# Reading an Antibody Interface on an S4 Domain Protein

## The surface being covered

What does the binder cover? An exposed edge strand, a nearby loop and a positively charged tail on an RNA-binding S4 domain-containing protein from Candidatus Aminicenantes bacterium. The binder is an antibody Fv, with one heavy and one light chain. Structures and outcomes alike are computed: each reported effect rests on a structure prediction model's own judgement of the interface, not on a measurement.

Target sequence: MITSHIPLIDFLVNQNIFPSRAEAKRTIRQGGIYLDGERIKDIAFIIDFKEKSEFILKIGKKKFYKILKHK

Starting design: VH: QVQLVQSGAEVKKPGSSVKVSCKASGGSLSNSIIGWVRQAPGQGLEWVGSVNVVIGIPNYARKFQGRVTITADKSSNIAYMELTSLRFEDTAVYYCARKKISKNGDFLTINLNDRFVWGQGTTVTVSS VL: QSALTQPPSASGSPGQSVTISCTGTYNDISGGFVVSWYQQHAGKVPKLMIFEDDKRLSGVPDRFSGSKSGNTASLTVSGLQAEDEADYYCSSWDIGLNGLVFGGGTKLTVL

The predicted pose of the binder on its target:
């Protein structure tokens, strides 16, 4: 199956934002990740890149990542 | 414009290690993702892994996990790829490639569609 | 197997048009991830020709054009010349790999 979606945890590790899935999971459980201003509560959260062309991740207190697919 | 200049050709024995360098000029590596691609003789292009230079966290393709280390030294403006436990199958041209990251205060912007600028390649030959 | 599928070869006579396809097998290029095309002459480094699906890099002749429809990208070489004989690779970003994925390459022969 060809797909454009990925679990947020895997995306964060793949983008070099977290060193491991365990650290990303721990941070989600601690309420430390926001996507477009909304707290991510589910460690199984999935990003669908057909639906999102850009979004902002807030990680911890001061780290912001703007992710986009822009021509 | 950032240009990437790689270290010279290497001839190595099986079981040894190689460390290829990739120096940026005309700009800084500091706001970069540096990726590495290889091409074995008569074969296609294969992604090895990358490092986000701002954060310093690498990511490696599964095939190379455990044998590759990708790093960057911001002060010297040089990125490195080290491959250990070399096999004959590791004979290839190794390319570094750079994607820019935009930094504005606390925001890092990564465009997944931005193109990479490539280095000239480094030939690594594994021969006994 | 590559997540981008290209025919292994293509050919044409001087002056003809040849189209090389690149279809996502495990990578969804219809989802907004752009395709690039690289030309590689024997013994040379790959040269970026087309980026963002259909934009030519400066210095690339306008007889090279790219397009994308659905999950298939295409490189068309019109007015084929002997110097166009080379290997051509498509590439795109692979979310799962967090890196570039490449097609297997197409050897273009000018008859």
């Amino acid at each position: 199956m060809i797909t454009s979606h990925i679990p947020l945890i895997d995306f964060l590790v793949n983008q070099n934002i977290f060193p491991s899935r365990a650290e990303a999971k721990r941070t989600i459980r601690q309420g430390g990740i926001y996507l477009d201003g909304e707290r991510i509560k589910d460690i199984a959260f999935i990003i669908d890149f057909k639906e999102k062309s850009e979004f902002i991740l807030k990680i911890g207190k001061k780290k912001f990542y703007k992710i986009l697919k822009h021509k | 414009q950032v240009q990437l200049v790689q270290s010279g050709a290497e001839v190595k024995k099986p079981g040894s290690s190689v460390k290829v360098s990739c120096k940026a000029s005309g700009g800084s590596l500091s706001n970069s993702i540096i990726g590495w691609v290889r091409q074995a003789p008569g074969q296609g292009l294969e992604w090895v892994g990358s490092v986000n230079v701002v954060i310093g966290i690498p990511n490696y393709a599964r095939k190379f996990q455990g044998r590759v280390t990708i790093t960057a030294d911001k002060s010297s403006n040089i990125a490195y790829m080290e491959l250990t436990s070399l096999r004959f199958e590791d004979t290839a041209v190794y390319y570094c490639a750079r994607k820019k990251i935009s930094k504005n205060g606390d925001f890092l912007t990564i465009n997944l569609n931005d193109r990479f600028v490539w280095g000239q390649g480094t030939t690594v030959t594994v021969s006994s | 197997q590559s997540a981008l599928t290209q025919p292994p070869s293509a050919s044409g006579s001087p002056g003809q048009s040849v189209t090389i396809s690149c279809t996502g097998t495990y990578n969804d290029i219809s989802g907004g991830f752009v395709v690039s095309w690289y030309q590689q002459h024997a013994g040379k480094v790959p040269k970026l020709m087309i980026f963002e699906d259909d934009k030519r890099l400066s210095g690339v002749p306008d007889r090279f054009s790219g397009s994308k429809s659905g999950n298939t990208a295409s490189l068309t070489v019109s007015g084929l010349q002997a110097e166009d004989e080379a290997d051509y690779y498509c590439s795109s970003w692979d979310i799962g790999l967090n890196g570039l994925v490449f097609g297997g390459g197409t050897k273009l022969t000018v008859l």

Residues are numbered sequentially along each chain. In the starting model, heavy CDR-H3 lies along target strand Lys63 to Leu68, pairing backbone to backbone. Heavy CDR-H2 sits over the loop around Asn16, Ile17, Phe18 and Pro19. The light chain covers Ile2, Ile6, Asn14, Gln15 and Phe49, and its Asp53 forms a salt bridge with target Lys71.

Each round tests edits on the reference, meaning the best design so far. Edits that improve it are carried forward; all others are dropped.

## The heavy strand and light CDR-L3

Round 1: What happens when heavy Phe107 to Met, in CDR-H3, is combined with light Ile95 to Val, in CDR-L3?

Prediction: The pair is predicted to strengthen binding, and both edits enter the reference. Heavy Phe107 packs against target Ile56 and Phe64; Met107 keeps both and adds Lys66. Light Ile95 touches Ile6 and Phe49, and Val95 also reaches Thr3 while keeping its backbone hydrogen bond to Asn14. A plausible inference is that both replacements suit this largely nonpolar surface, but the round cannot divide the credit.

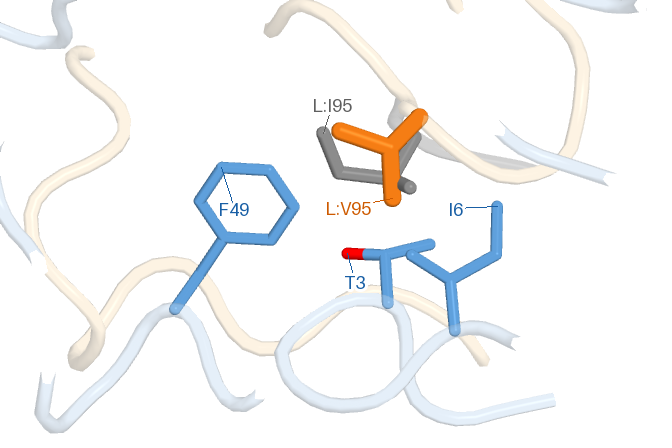
Light Ile95 to Val beside target Thr3, Ile6 and Phe49, with the old side chain gray, the new one orange and the target's residues blue. Here and below, any dashes link polar atoms that lie close in one sampled model; the text follows the consensus of the predictions, so the two can differ.

Round 2: What do heavy Leu108 to Ile, in CDR-H3, and light Asn98 to Ser, in CDR-L3, do together?

Prediction: Predicted affinity rises again, and both edits are kept. Heavy Ile108 preserves the contact with target Tyr65 and the backbone pairing with Phe64 and Lys66. Light Ser98 still touches Asn14 but gives up side-chain hydrogen bonds to Asn14's backbone and to Gln15. Elsewhere, light Trp93 gains a hydrogen bond to Gln15 and heavy Ser50 gains one to Asn16. Those new polar contacts may offset the loss, though neither edit can be credited alone.

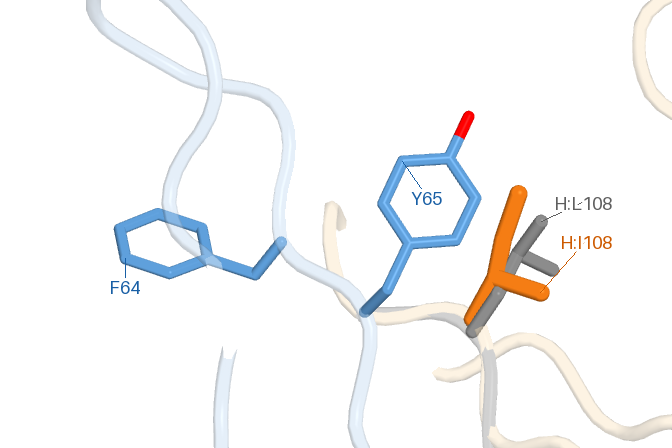
Heavy Leu108 to Ile beside target Phe64 and Tyr65.

## The far end of CDR-H3 and its neighbors

Round 3: Can heavy Asn111 to Asp, near the end of CDR-H3, and light Gly31 to Tyr, in CDR-L1, improve the reference?

Prediction: Together they are predicted to weaken binding, so the reference stays. Heavy Asn111 packs on target Leu68 and its side chain bonds to the backbone of His70; Asp111 keeps Leu68 and bonds to His70 itself. Light Tyr31 adds contacts with Ser4 and Lys50 while keeping the backbone bond to Lys69. However, light Asp28 loses its salt bridge with Lys50. Losing that charge pairing may contribute, perhaps because the bulky tyrosine now occupies the space.

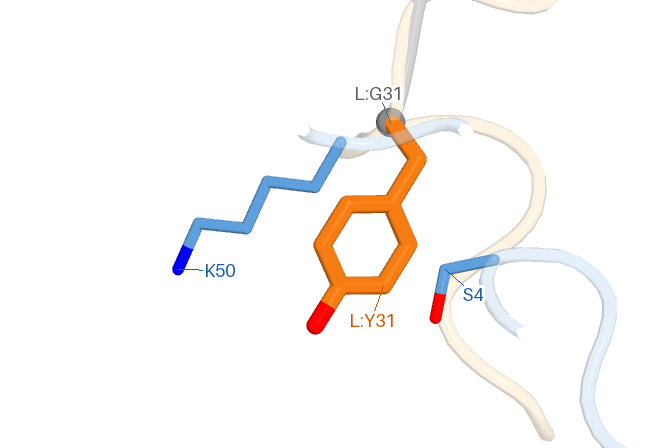
Light Gly31 to Tyr beside target Ser4 and Lys50.

Round 4: What if heavy Asn111 to Asp is paired instead with heavy Ile57 to Thr, in CDR-H2?

Prediction: This combination is predicted to be severely damaging, and neither edit is kept. Heavy Ile57 packs on target Asn16, Phe18 and Pro19. Thr57 keeps the backbone bond to Asn16 and adds a side-chain bond to that residue's backbone, but no longer touches Phe18 or Pro19. Asp111 again bonds to His70. The likely cost is the smaller, more polar threonine leaving a nonpolar patch uncovered, although Asp111 may share the blame.

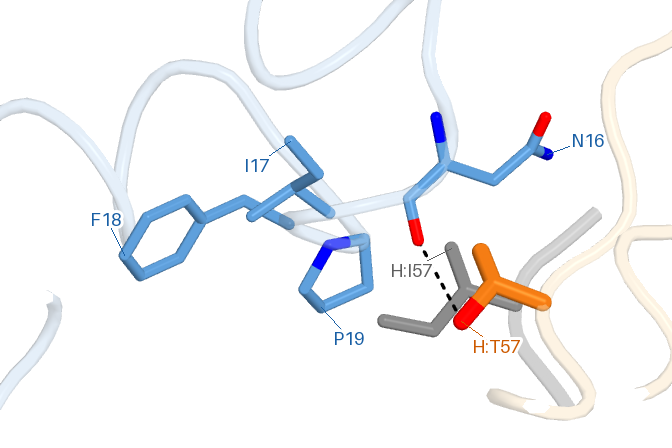
Heavy Ile57 to Thr beside target Asn16, Ile17, Phe18 and Pro19.

## CDR-H2 over Asn16

Round 5: Does heavy Asn52 to Leu, an edit on its own in CDR-H2, help or hurt?

Prediction: Binding is predicted to be stronger, and Leu52 joins the reference. Both side chains pack on target Asn16, so the direct contact hardly changes. Nearby, heavy Ser50 gains a backbone hydrogen bond to Asn16. Leucine's nonpolar side chain may be easier to bury than asparagine's, but the contacts explain the gain only in part.

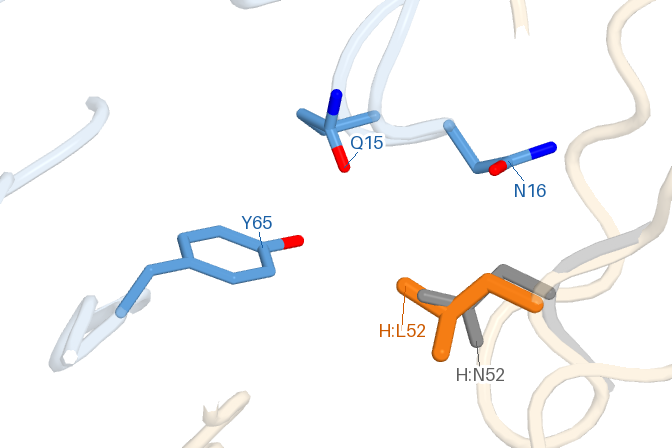
Heavy Asn52 to Leu beside target Gln15, Asn16 and Tyr65.

## Both ends of CDR-H3, and its center

Round 6: How does the reference respond to heavy Asp106 to Phe and heavy Asn113 to Gly, near opposite ends of the CDR-H3 contact?

Prediction: Predicted affinity falls, and both edits are dropped. Heavy Asp106 packs on target Lys62 and pairs through its backbone with Phe64; Asn113 packs on Lys69 and bonds to its backbone. Neither Phe106 nor Gly113 makes a steady contact, and the whole pose shifts. An inference is that phenylalanine loses a charge suited to Lys62 while glycine has no side chain to replace asparagine's. Their separate effects remain unknown.

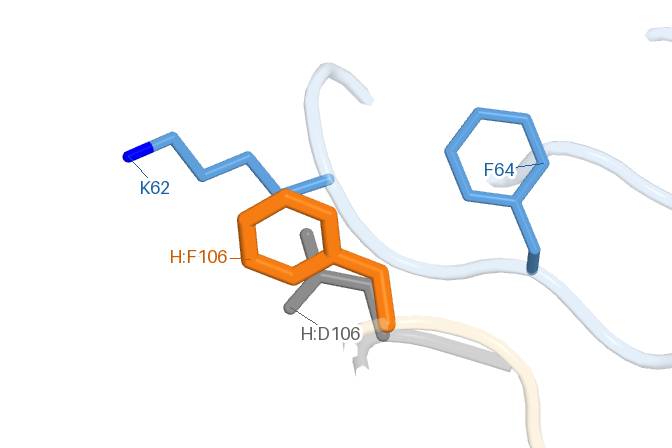
Heavy Asp106 to Phe beside target Lys62 and Phe64.

Round 7: What follows from heavy Ile110 to Met, mid-strand in CDR-H3, with light Phe33 to Tyr, in CDR-L1?

Prediction: The pair is predicted to be tolerated, with affinity about level, so the reference is unchanged. Heavy Met110 retains the backbone pairing with target Lys66 and Leu68 and the packing on Ile67. Light Phe33 packs on Phe49 and Lys69, whereas Tyr33 makes only slight contact with Phe49. Similar nonpolar character may explain why methionine fits; other contacts come and go without a clear net effect.

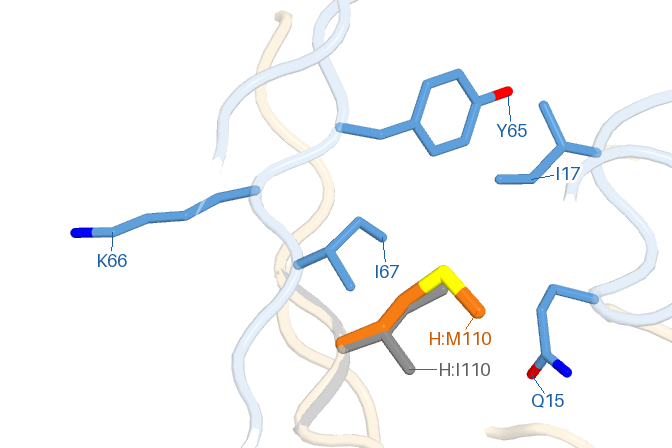
Heavy Ile110 to Met beside target Gln15, Ile17, Tyr65, Lys66 and Ile67.

Round 8: Can the strand accept heavy Ile108 to Pro while light Gly96 becomes Ser in CDR-L3?

Prediction: Binding is predicted to weaken, and the reference keeps Ile108 and Gly96. Pro108 still packs on target Tyr65 and pairs with Lys66, but its backbone pairing with Phe64 is gone, as is that of neighboring heavy Asp106. Light Ser96 gains a backbone bond to Asn14. Proline's restricted backbone is a likely reason for the lost pairing, although the serine is not tested separately.

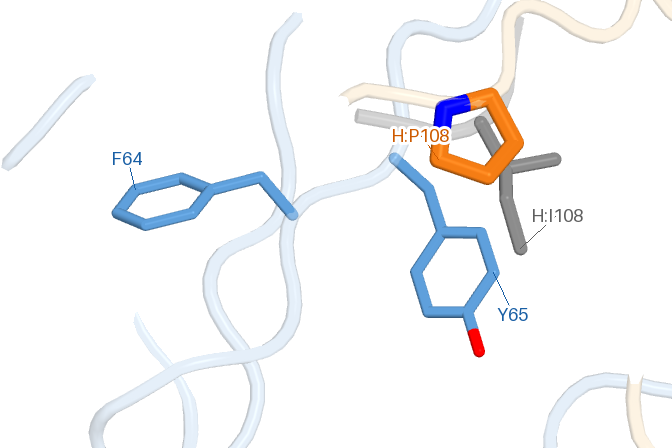
Heavy Ile108 to Pro beside target Phe64 and Tyr65.

Round 9: Is there room for two tyrosines, heavy Asn59 to Tyr in CDR-H2 and heavy Thr109 to Tyr in CDR-H3?

Prediction: Predicted affinity is lower, and neither tyrosine is retained. In the reference, heavy Asn59 bonds to the backbone of target Val13, while Thr109 packs on Lys66 and Leu68. With the edits the binder adopts a different pose: Tyr59 only grazes Glu54, and Tyr109 lies against Phe11, Gln15 and Ile67. The added bulk may not fit the original arrangement, but the round does not show which tyrosine matters.

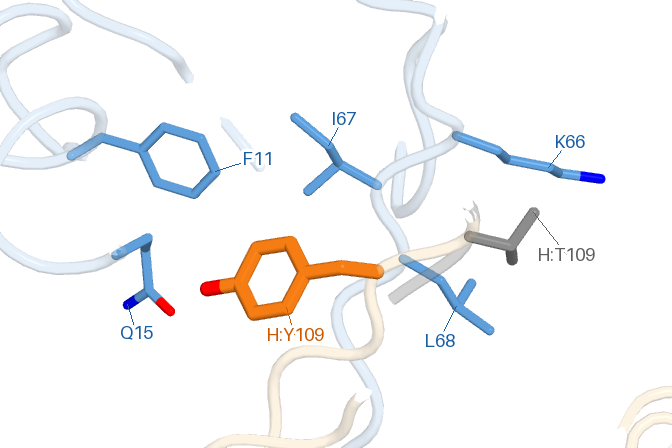
Heavy Thr109 to Tyr beside target Phe11, Gln15, Lys66, Ile67 and Leu68.

## Light CDR-L1 at the edge

Round 10: What does light Phe33 to Asn do as a single edit?

Prediction: Affinity is predicted to hold roughly steady, and the reference keeps Phe33. The aromatic contacts with target Phe49 and Lys69 give way to a hydrogen bond between Asn33 and Lys69. One polar contact may compensate for the lost packing, which fits a position that does not strictly need an aromatic ring.

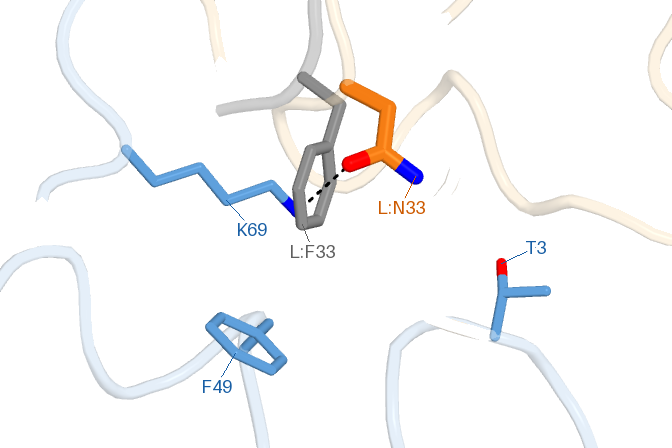
Light Phe33 to Asn beside target Thr3, Phe49 and Lys69.

Round 11: How much depends on light Tyr26 and Asp28 when they become Gln and Glu?

Prediction: Little changes in predicted affinity, and the reference stands. Tyr26 packs on target Met1; Asp28 touches Ile2 and Ser4, bonds to Thr3 and Ser4, and forms a salt bridge with Lys50. Gln26 and Glu28 each make only slight contact with Thr3. Glutamate keeps the negative charge but is longer, so charge alone does not preserve the salt bridge. Why losing so many contacts costs so little is unclear.

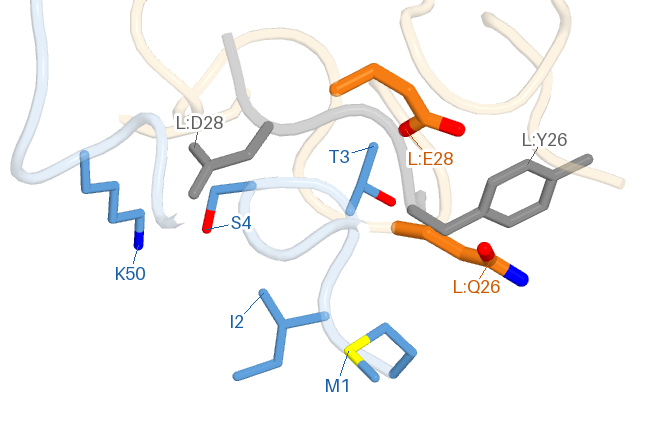
Light Tyr26 to Gln and Asp28 to Glu beside target Met1, Ile2, Thr3, Ser4 and Lys50.

## CDR-H3 against the basic tail, and other poses

Round 12: Would a negative charge help at heavy position 113, with Asn113 to Glu alone?

Prediction: The edit is predicted to be strongly damaging, and Asn113 remains. Glu113 still packs on target Lys69 but loses the side-chain hydrogen bond to that residue's backbone. Heavy Asn59 also loses its bond to Val13, and heavy Asp106 its contact with Lys62. Opposite charges would ordinarily favor glutamate near lysine, so the damage probably reflects the lost polar contacts, though these may not account for all of it.

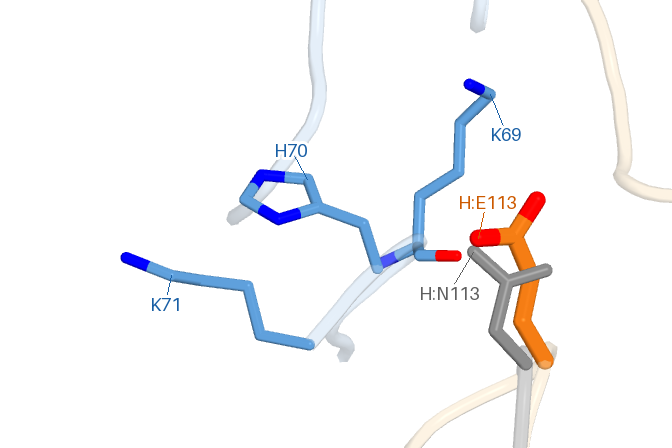
Heavy Asn113 to Glu beside target Lys69, His70 and Lys71.

Round 13: What becomes of the interface with heavy Ile57 to Lys and heavy Asp106 to Trp?

Prediction: Predicted affinity is about equal, so the reference does not change, yet the pose does. Lys57 leaves the Asn16, Phe18 and Pro19 patch and only brushes target Glu54. Trp106 covers Thr3, Ser4, His5, Ile6, Phe49 and Lys69, and its backbone pairs with His70. The large aromatic surface may pay for what is lost, but this is a different way of binding, not evidence that lysine suits the original site.

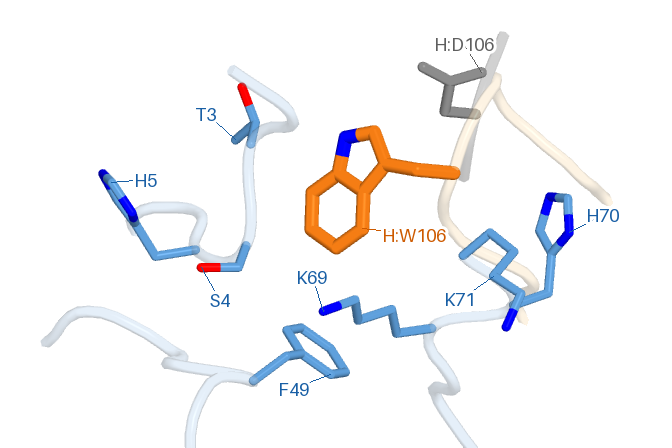
Heavy Asp106 to Trp beside target Thr3, Ser4, His5, Phe49, Lys69, His70 and Lys71, with the old binder laid onto the new pose.

Round 14: Does heavy Asp106 to Gly work alongside heavy Met107 to Phe?

Prediction: The two edits are predicted to be tolerated without a gain, and the reference is retained. The pose differs again. Gly106 pairs through its backbone with target His70, not Phe64. Met107 contacts Ile56, Phe64 and Lys66, whereas Phe107 packs on Ile6, Phe11, Gln15, Phe49 and Lys69. Aromatic packing may support this alternative, but it says little about either edit in the original pose.

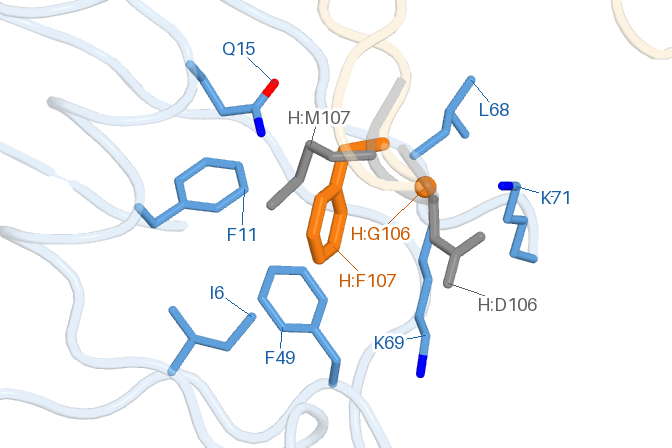
Heavy Met107 to Phe and Asp106 to Gly beside target Ile6, Phe11, Gln15, Phe49, Leu68, Lys69 and Lys71, with the old binder laid onto the new pose.

Round 15: Is light Tyr26 to Phe, which leaves the ring but removes its hydroxyl, any better?

Prediction: No clear change in affinity is predicted, and Tyr26 stays. Its contact with target Met1 is replaced by Phe26 packing on Thr3. Light Asp28 loses its contacts with Thr3 and Ser4. The similar aromatic side chain may explain the tolerance, although the contacts do not show what balances Asp28's losses.

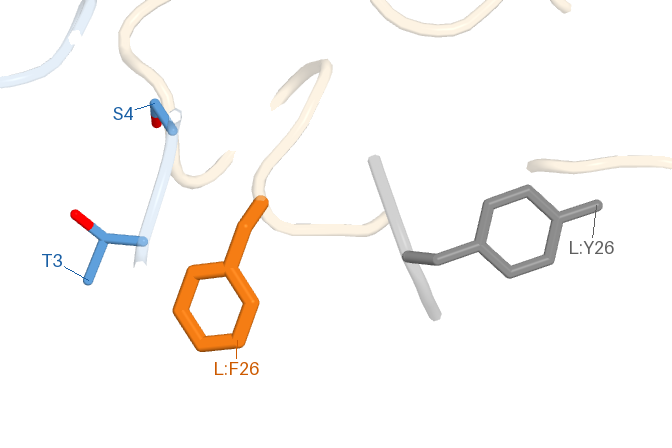
Light Tyr26 to Phe beside target Thr3 and Ser4, with the old binder laid onto the new pose.

## What this target wants from a binder

Which design leads at the end? The reference from Round 5, carrying heavy Asn52 to Leu, Phe107 to Met and Leu108 to Ile, with light Ile95 to Val and Asn98 to Ser. Its predicted affinity is far higher than the starting design's.

Final design: VH: QVQLVQSGAEVKKPGSSVKVSCKASGGSLSNSIIGWVRQAPGQGLEWVGSVLVVIGIPNYARKFQGRVTITADKSSNIAYMELTSLRFEDTAVYYCARKKISKNGDMITINLNDRFVWGQGTTVTVSS VL: QSALTQPPSASGSPGQSVTISCTGTYNDISGGFVVSWYQQHAGKVPKLMIFEDDKRLSGVPDRFSGSKSGNTASLTVSGLQAEDEADYYCSSWDVGLSGLVFGGGTKLTVL

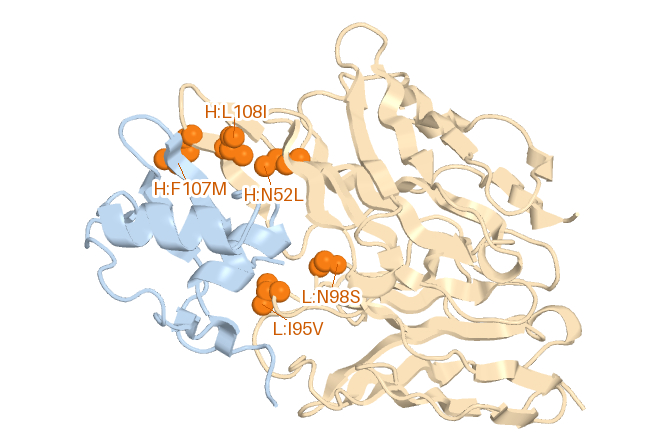
The whole final complex, with the target pale blue, the binder pale orange and the side chains that differ from the start shown as orange spheres.

What do the predictions favor? Along target residues Phe64 to Leu68, they favor a heavy strand that keeps its backbone pairing. Nonpolar side chains suit heavy positions 107, 108 and 110: Met107 and Ile108 belong to improving pairs, and Met110 is tolerated in place of Ile. Proline at 108 and tyrosine at 109 are best avoided, with the caution that each was tested alongside another edit.

Over the Asn16 loop, leucine at heavy 52 has the clearest support, having been tested alone. Ile57 covers Phe18 and Pro19; threonine there is a risk, though its partner edit blurs the verdict. At the basic tail, Asn113 is worth keeping, since glutamate alone is strongly damaging. Asn111 also looks preferable to aspartate, which appears in two losing pairs but never by itself.

On the light side, a compact nonpolar residue at 95 and serine at 98 accompany gains. Positions 26 and 33 accept several side chains, so they offer freedom more than leverage. Light Asp53, untested here, places a negative charge against Lys71. Heavy 106 needs care: its larger replacements and glycine accompany shifted or different poses, none predicted to improve on aspartate.